Biochemist: The target is an HTH asnC-type domain-containing protein from Alphaproteobacteria: MELADRIGLSPTPCGRRVKRLEDEGVILGYAARIDPAALGQNISVLVSVRLARHGPEGTDQFLATIADRPEVTECLLVTGNIDFMLRVWVSDIEALGTFIRDVLQSIPAVAETTTMVILKQGAR

The starting binder is: SRERLERLVKQVYIEMRKRGIDIEPIPLPDGYVLILLLKNMSINVVVEDEEDLEKAVRILEKLAEKLKND

Backbone model:
């Protein structure tokens, strides 16, 4: 739609179908898939997080803090003994340690974390 | 080999415990999970061979040093 406006063209039948899918919430957005190694992000981990209390203030503070972190590529609200699962990409082990100490451990609502380091990415 | 990996994991466990690094190896059918235990967190690495173990030791040693003051 915006490209058509910039060059003076009407929306096509394909453009109307895409718009409908967006309006219906079927298409949530668009993103490029980029190899993290090409960006210098060589280490990936999964982090399970358990909050000390399950009130909306602690949850909102946690989510707001995580949303500001570009190294966190996914944050999933889960059930069971943990509250969230994070996917995190960093450049090296020093950066991983900094993320754990300065981001995760700085959030008062966080009671416990488990970090699962991924040595192999399954490609190849 | 599986037997050599087992011996090396036991050696790593002993050496890291001597340095005050709380490591727990858990056997798997095709390797081990090495669990670094800290106050309110743990860090797990799956190792399937000697190369994995060498990487895991470097990772866990560095993280133990960086995070022990928390």
């Amino acid at each position: 739609m915006e490209l058509a406006d910039r060059i003076g063209l009407s929306p096509t039948p394909c453009g109307r179908r895409v718009k409908r899918l967006e309006d219906e919430g079927v298409i949530l957005g668009y993103a490029a898939r980029i190899d993290p190694a090409a960006l210098g992000q060589n280490i990936s981990v999964l982090v399970s997080v358990r909050l000390a209390r399950h009130g909306p203030e602690g949850t909102d503070q946690f989510l707001a803090t995580i949303a500001d972190r570009p190294e966190v590529t996914e944050c999933l609200l889960v059930t069971g003994n943990i509250d969230f699962m994070l996917r995190v990409w960093v450049s090296d082990i020093e950066a991983l340690g900094t993320f754990i100490r300065d981001v995760l451990q700085s959030i008062p609502a966080v009671a416990e974390t488990t970090t699962m380091v991924i040595l192999k990415q399954g490609a190849r | 080999s599986r037997e050599r990996l087992e011996r090396l994991v036991k050696q790593v466990y002993i050496e890291m415990r001597k340095r005050g690094i709380d490591i727990e190896p858990i056997p798997l059918p095709d390797g081990y999970v090495l669990i670094l235990l800290l106050k309110n967190m743990s860090i797990n690495v799956v190792v399937e061979d000697e190369e994995d173990l060498e990487k895991a030791v470097r990772i866990l040693e560095k993280l133990a040093e960086k995070l022990k003051n928390d």

Structural biologist: All structures and outcomes here are predictions, with no affinity measurements behind them.

Biochemist: What happens with isoleucine in place of the binder's Leu63 and Lys66, and phenylalanine in place of Leu67?

Structural biologist: All sit in the binder's second helix. Leu63 touches target Ile93 and Leu96; Lys66 meets target Glu94, Gly97 and Thr98; Leu67 meets target Ile100 and Arg101. The design scores below the start, which remains our baseline. Ile63 keeps its partners and Phe67 adds Gly97, but Ile66 loses a salt bridge to Glu94 and a hydrogen bond to Thr98, possibly contributing.

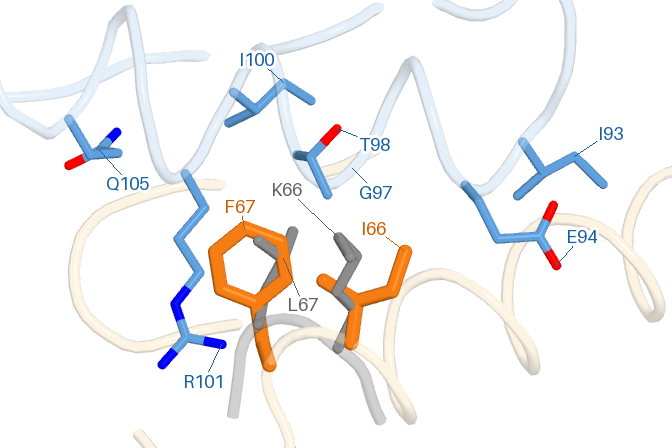
Isoleucine replaces Lys66 and phenylalanine Leu67 near target Glu94 and Arg101, with old side chains gray, new ones orange and target residues blue. These views use one predicted model apiece and draw its polar contacts as dashes; the text counts only contacts that most of the models share.

Biochemist: And methionine in place of Asn44 and Ile59, with tyrosine in place of Lys66?

Structural biologist: Asn44, in the binder's third strand, pairs with the backbone of target Thr115 and Val117. Helical Ile59 touches target Ile93 and Val117, and Lys66 bridges to Glu94. Predicted binding is weaker. The methionines preserve their contacts, Met44 adding target Thr114, while Tyr66 merely rests against Glu94, so lost polar bonds may matter.

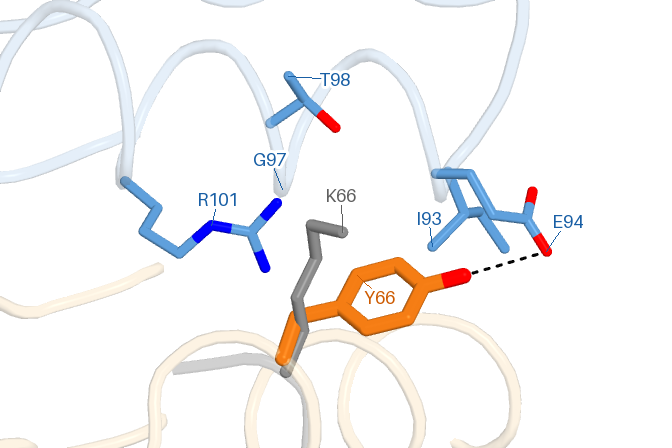
Tyrosine replaces Lys66 near target Glu94 and Thr98.

Biochemist: What about asparagine in place of Asp49 and glutamate in place of Leu63?

Structural biologist: Loop residue Asp49 grazes target Lys120; Leu63 lies against target Ile93 and Leu96. This scores far below the baseline, with no reliable binding arrangement. Burying a charge against hydrophobic side chains is probably costly.

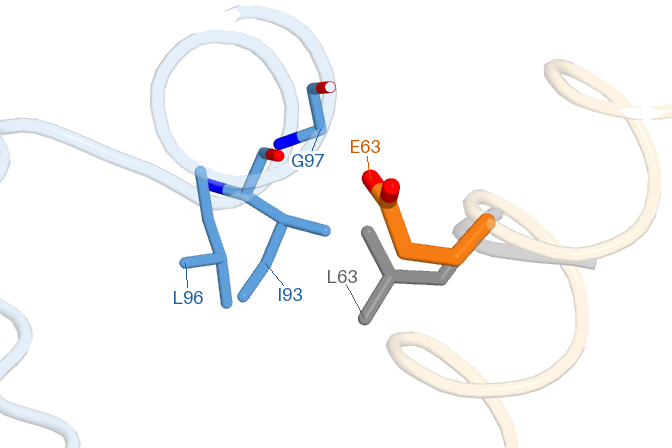
Glutamate replaces Leu63 near target Ile93 and Leu96, overlaid on the baseline pose.

Biochemist: Histidine in place of Asp52, and threonine in place of Leu63?

Structural biologist: Asp52, in the second helix, touches target Leu119 and forms a salt bridge with Lys120; Leu63 covers target Ile93 and Leu96. Predicted binding is much weaker, and the binder's placement is uncertain. Losing either the charge pair or leucine's hydrophobic bulk could be responsible.

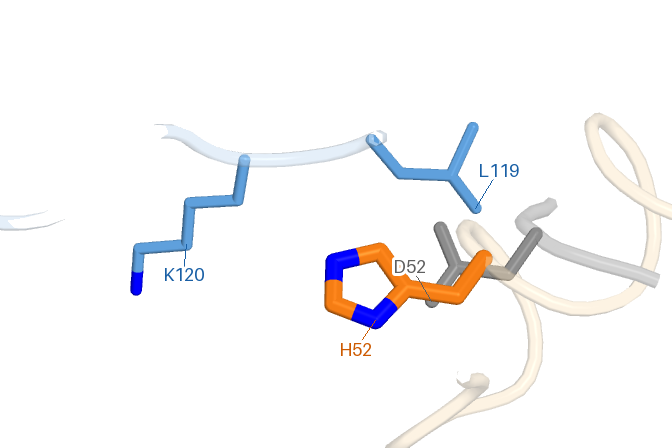
Histidine replaces Asp52 near target Leu119 and Lys120.

Biochemist: How about glutamate in place of Lys62 and tyrosine in place of Leu63?

Structural biologist: Both original residues touch target Ile93, and Lys62 also meets Glu94. The design scores far below the baseline and has no dependable pose. Glutamate may repel Glu94, and tyrosine may crowd leucine's niche.

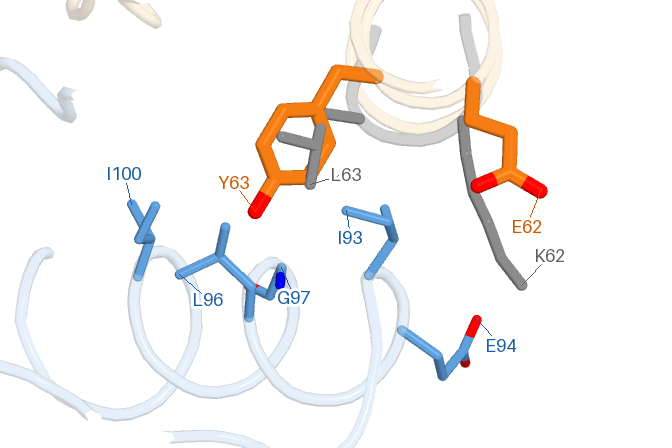
Tyrosine replaces Leu63 and glutamate Lys62 near target Ile93, Glu94 and Leu96.

Biochemist: Aspartate in place of Asn40, glycine in place of Asp52 and valine in place of Ile59?

Structural biologist: Loop residue Asn40 bonds to target Thr113 through the backbone, Asp52 pairs with target Lys120, and Ile59 spans target Ile93 and Val117. Predicted binding is far weaker, leaving the new contacts uncertain. Glycine removes a charge and may loosen the helix, while valine may underfill the space.

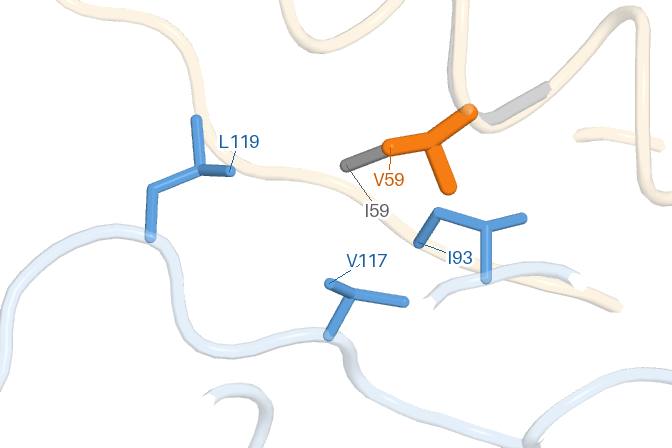
Valine replaces Ile59 near target Ile93 and Val117, overlaid on the baseline pose.

Biochemist: What about arginine in place of Leu37 and glutamate in place of Asn44?

Structural biologist: Leu37, in the second strand, has no lasting target contact; Asn44 pairs with the target strand and touches its Met116. This scores above the baseline and replaces it. Glu44 keeps those contacts and adds target Thr114, while Arg37 finds no steady partner. Extra packing may help, but neither mutation can be credited alone.

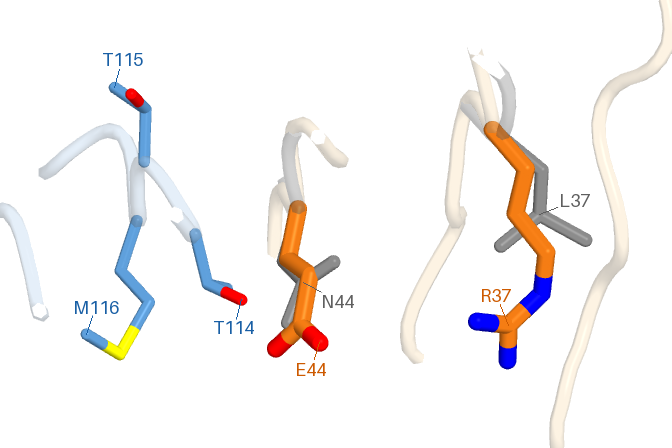
Glutamate replaces Asn44 and arginine Leu37, shown with target Thr114 and Met116.

Biochemist: Threonine in place of Ser42, arginine in place of Lys62 and isoleucine in place of Lys66?

Structural biologist: Strand residue Ser42 hydrogen-bonds to target Thr114, and Lys62 touches target Ile93. Lys66 bridges to target Glu94 but lies near the positive Arg101. Predicted binding is stronger, making this the baseline. Thr42 rests against Thr114, Arg62 takes over the Glu94 bridge, and Ile66 touches target Glu94 and Gly97. Threonine suits strands, and moving the bridge may relieve repulsion. That could explain why Ile66 appears here and in a lower-scoring design without Arg62.

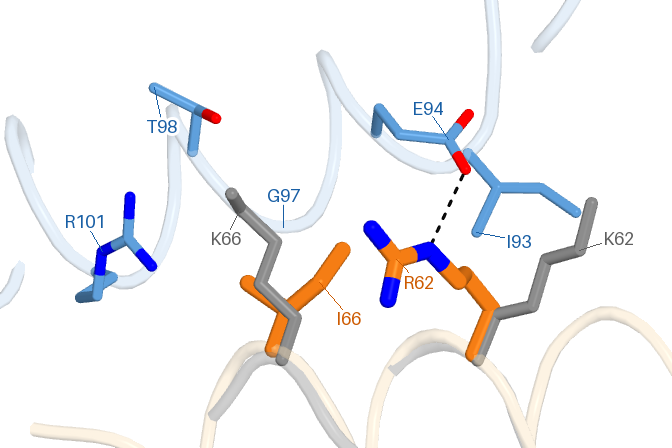
Isoleucine replaces Lys66 and arginine Lys62 near target Glu94 and Arg101.

Biochemist: And tyrosine in place of Thr42, Asp52 and Arg62?

Structural biologist: They meet target Thr114, Lys120 and Glu94, respectively. The design scores far below the new baseline. The tyrosines keep those neighbors, but salt bridges from binder positions 52 and 62 vanish, as does Asp49's to Lys120. Aromatic packing apparently cannot replace charge pairing here.

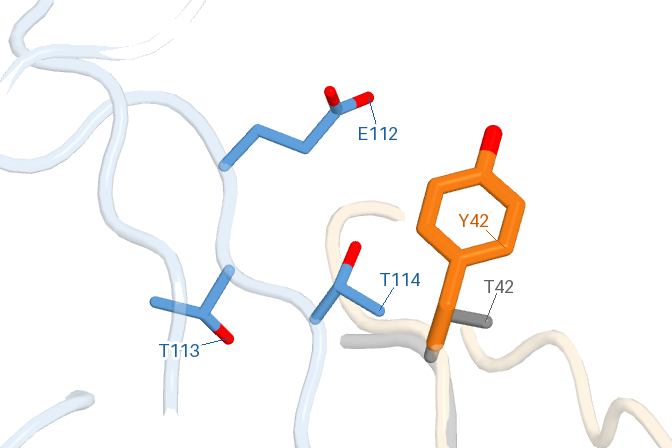
Tyrosine replaces Thr42 near target Glu112 and Thr114.

Biochemist: Aspartate in place of Glu15, asparagine in place of Asp30 and glutamate in place of Met41?

Structural biologist: Only Met41, in the third strand, steadily touches the target, at Ile100 and Gln105. Predicted binding weakens. Glu41 keeps Ile100 and hydrogen-bonds to target Thr113 and Thr115, but binder Asn40 loses bonds to target Gln105 and Ala111. The new bonds may not repay the cost of burying a charge.

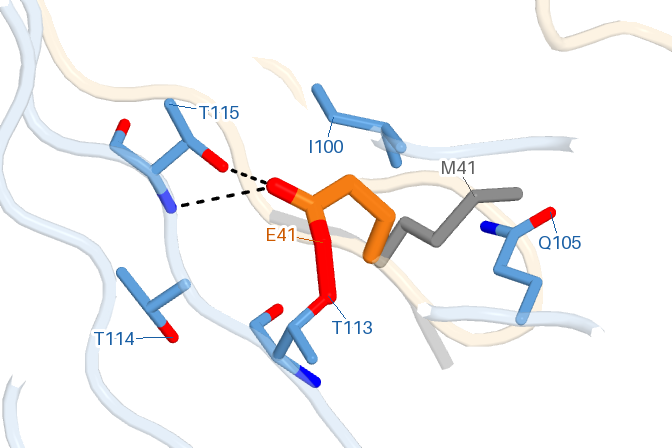
Glutamate replaces Met41 near target Ile100 and Gln105.

Biochemist: What about just aspartate in place of Glu15 and glutamate in place of Met41?

Structural biologist: Glu15, in the first helix, lacks a steady target partner; Met41 meets Ile100 and Gln105. This also scores below the baseline. The same rearrangement appears around Glu41, and the decline evidently does not require the Asp30 mutation.

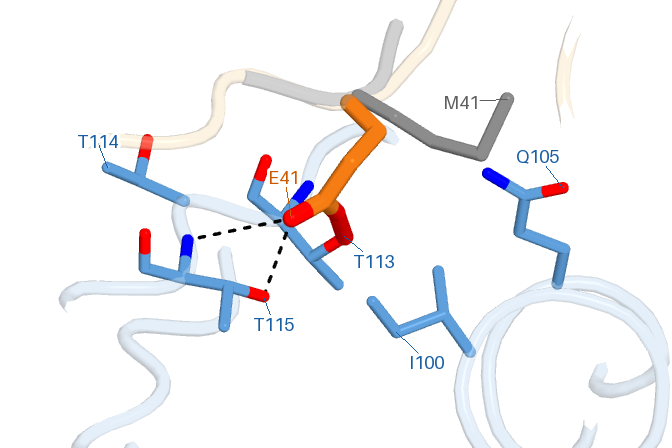
Glutamate replaces Met41 near target Thr113 and Thr115.

Biochemist: Tyrosine in place of Leu63, tryptophan in place of Ile66 and glutamine in place of Asn69?

Structural biologist: Leu63 touches target Ile93 and Leu96, Ile66 meets target Glu94 and Gly97, and loop residue Asn69 brushes target Arg101. Predicted binding is much weaker, without a trustworthy pose. Two large rings may push the helices apart.

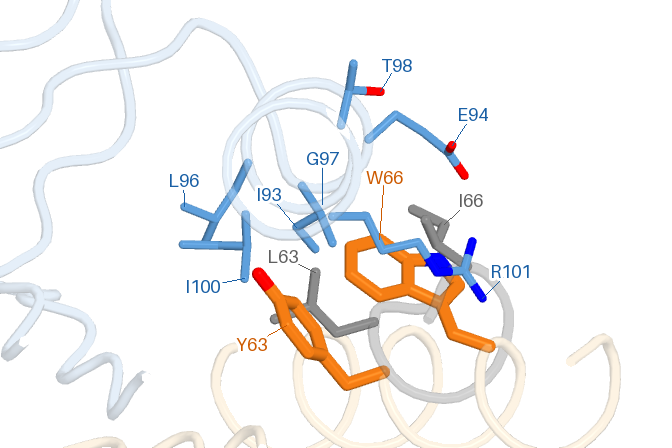
Tryptophan replaces Ile66 and tyrosine Leu63 near target Leu96 and Gly97.

Biochemist: Glycine in place of Asn40, with glutamate in place of Met41?

Structural biologist: Asn40 hydrogen-bonds to target Gln105, Ala111 and Thr113, while Met41 covers target Ile100. The design scores below the baseline. Gly40 retains only the Thr113 backbone bond, and Glu41 again puts a charge beside Ile100; both plausibly hurt.

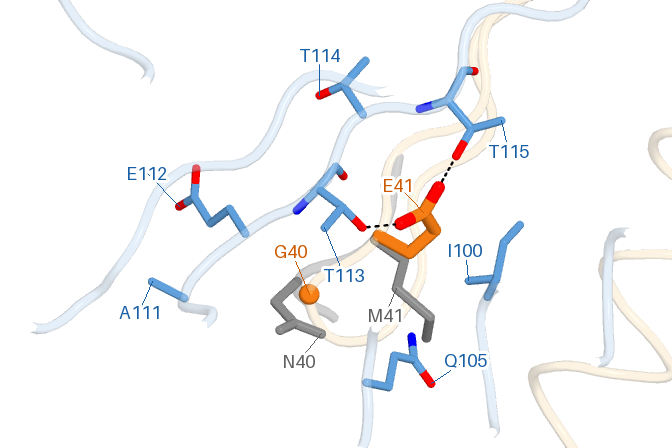
Glutamate replaces Met41 and glycine Asn40 near target Ile100, Gln105 and Ala111.

Biochemist: Asparagine in place of Lys10, isoleucine in place of Val45 and methionine in place of Leu60?

Structural biologist: Only strand residue Val45 consistently contacts the target, at Val117 and Leu119. Predicted binding is essentially unchanged, so the baseline stays. Ile45 keeps both partners, suggesting room for a slightly larger hydrophobic side chain.

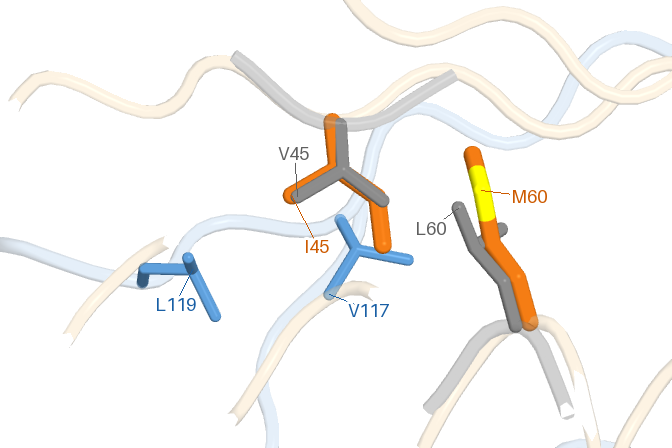
Isoleucine replaces Val45 and methionine Leu60, shown with target Val117 and Leu119.

Biochemist: How about tyrosine in place of Glu44 and asparagine in place of Val47?

Structural biologist: Glu44 lies across target Thr114 and Met116; Val47 grazes target Leu119. This scores far below the baseline, and no pose is convincing. The pairing strand may be disturbed, but the contacts do not establish why.

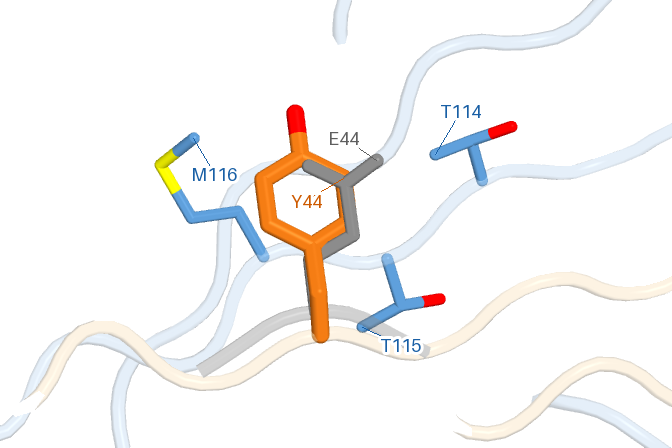
Tyrosine replaces Glu44 near target Thr114 and Met116.

Biochemist: Asparagine in place of Asp30, glutamate in place of Met41 and glutamine in place of Lys55?

Structural biologist: Loop residue Asp30 has no regular target contact, Met41 meets target Ile100 and Gln105, and helical Lys55 touches target Leu119. Predicted binding is weaker. Gln55 scarcely reaches Leu119, and Asn40's bonds to Gln105 and Ala111 disappear again. Glu41 is the likeliest cause, though it never appears alone.

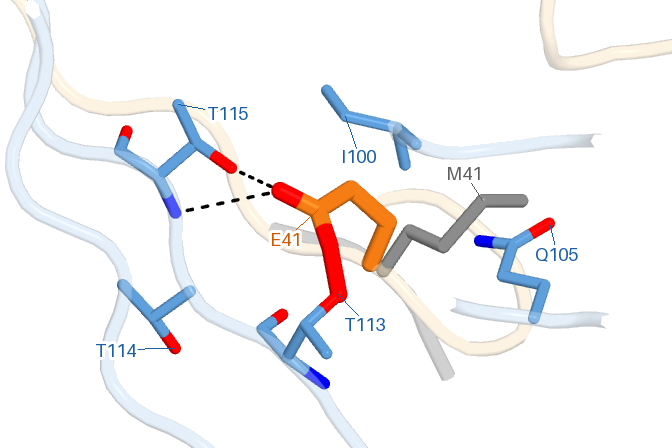
Glutamate replaces Met41 near target Ile100 and Thr113.

Biochemist: Valine in place of Glu44, arginine in place of Asp49 and methionine in place of Asp52?

Structural biologist: Glu44 touches target Thr114 and Met116, and both aspartates pair with target Lys120. The design scores far below the baseline. Val44 preserves the backbone pairing but loses Thr114, and both salt bridges disappear. Removing negative charge around Lys120 probably contributes.

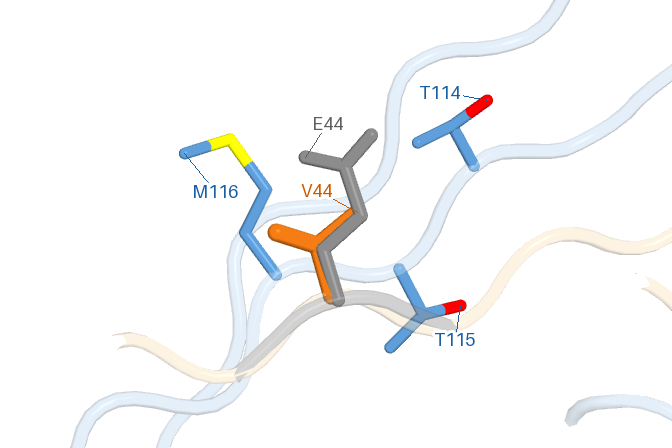
Valine replaces Glu44 near target Thr114 and Met116.

Biochemist: And leucine in place of Val47 and Arg62?

Structural biologist: Val47 brushes target Leu119; Arg62 touches target Ile93 and bridges to Glu94. Predicted binding comes out weaker. Leu47 stays peripheral and Leu62 keeps only Ile93. The missing bridge may explain this, along with lost packing elsewhere against target Met116 and Leu96.

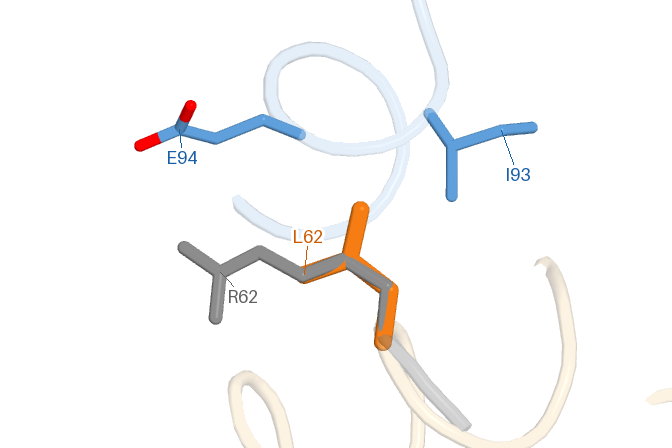
Leucine replaces Arg62 near target Ile93 and Glu94.

Biochemist: Which design is best overall?

Structural biologist: The one carrying Arg37, Thr42, Glu44, Arg62 and Ile66, which scores far above the start and has a confidently predicted interface: SRERLERLVKQVYIEMRKRGIDIEPIPLPDGYVLILRLKNMTIEVVVEDEEDLEKAVRILERLAEILKND

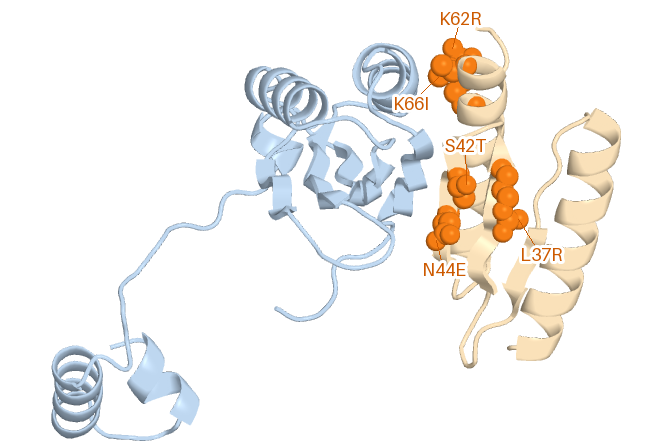
The final complex shows the target in pale blue, the binder in pale orange and mutated side chains as orange spheres.

Biochemist: What does this target want from a binder?

Structural biologist: The predictions favor a strand that pairs with target Thr113 through Val117, carrying Thr42 and Glu44, with hydrogen-bonding Asn40 just before it. They favor hydrophobic binder residues against the target's nonpolar surface: Met41 and Leu67 at Ile100, valine or isoleucine at position 45 against Val117 and Leu119, and Ile59 and Leu63 around Ile93. Complementary charges border this surface, with binder Glu48, Asp49 and Asp52 around target Lys120, and binder Arg62, accompanied by Ile66, at target Glu94.

They disfavor glutamate at binder position 41, replacing Leu63 or Asp52, large rings at 66, and trading salt bridges for packing alone. Because the mutations come in groups, each of these preferences remains an inference.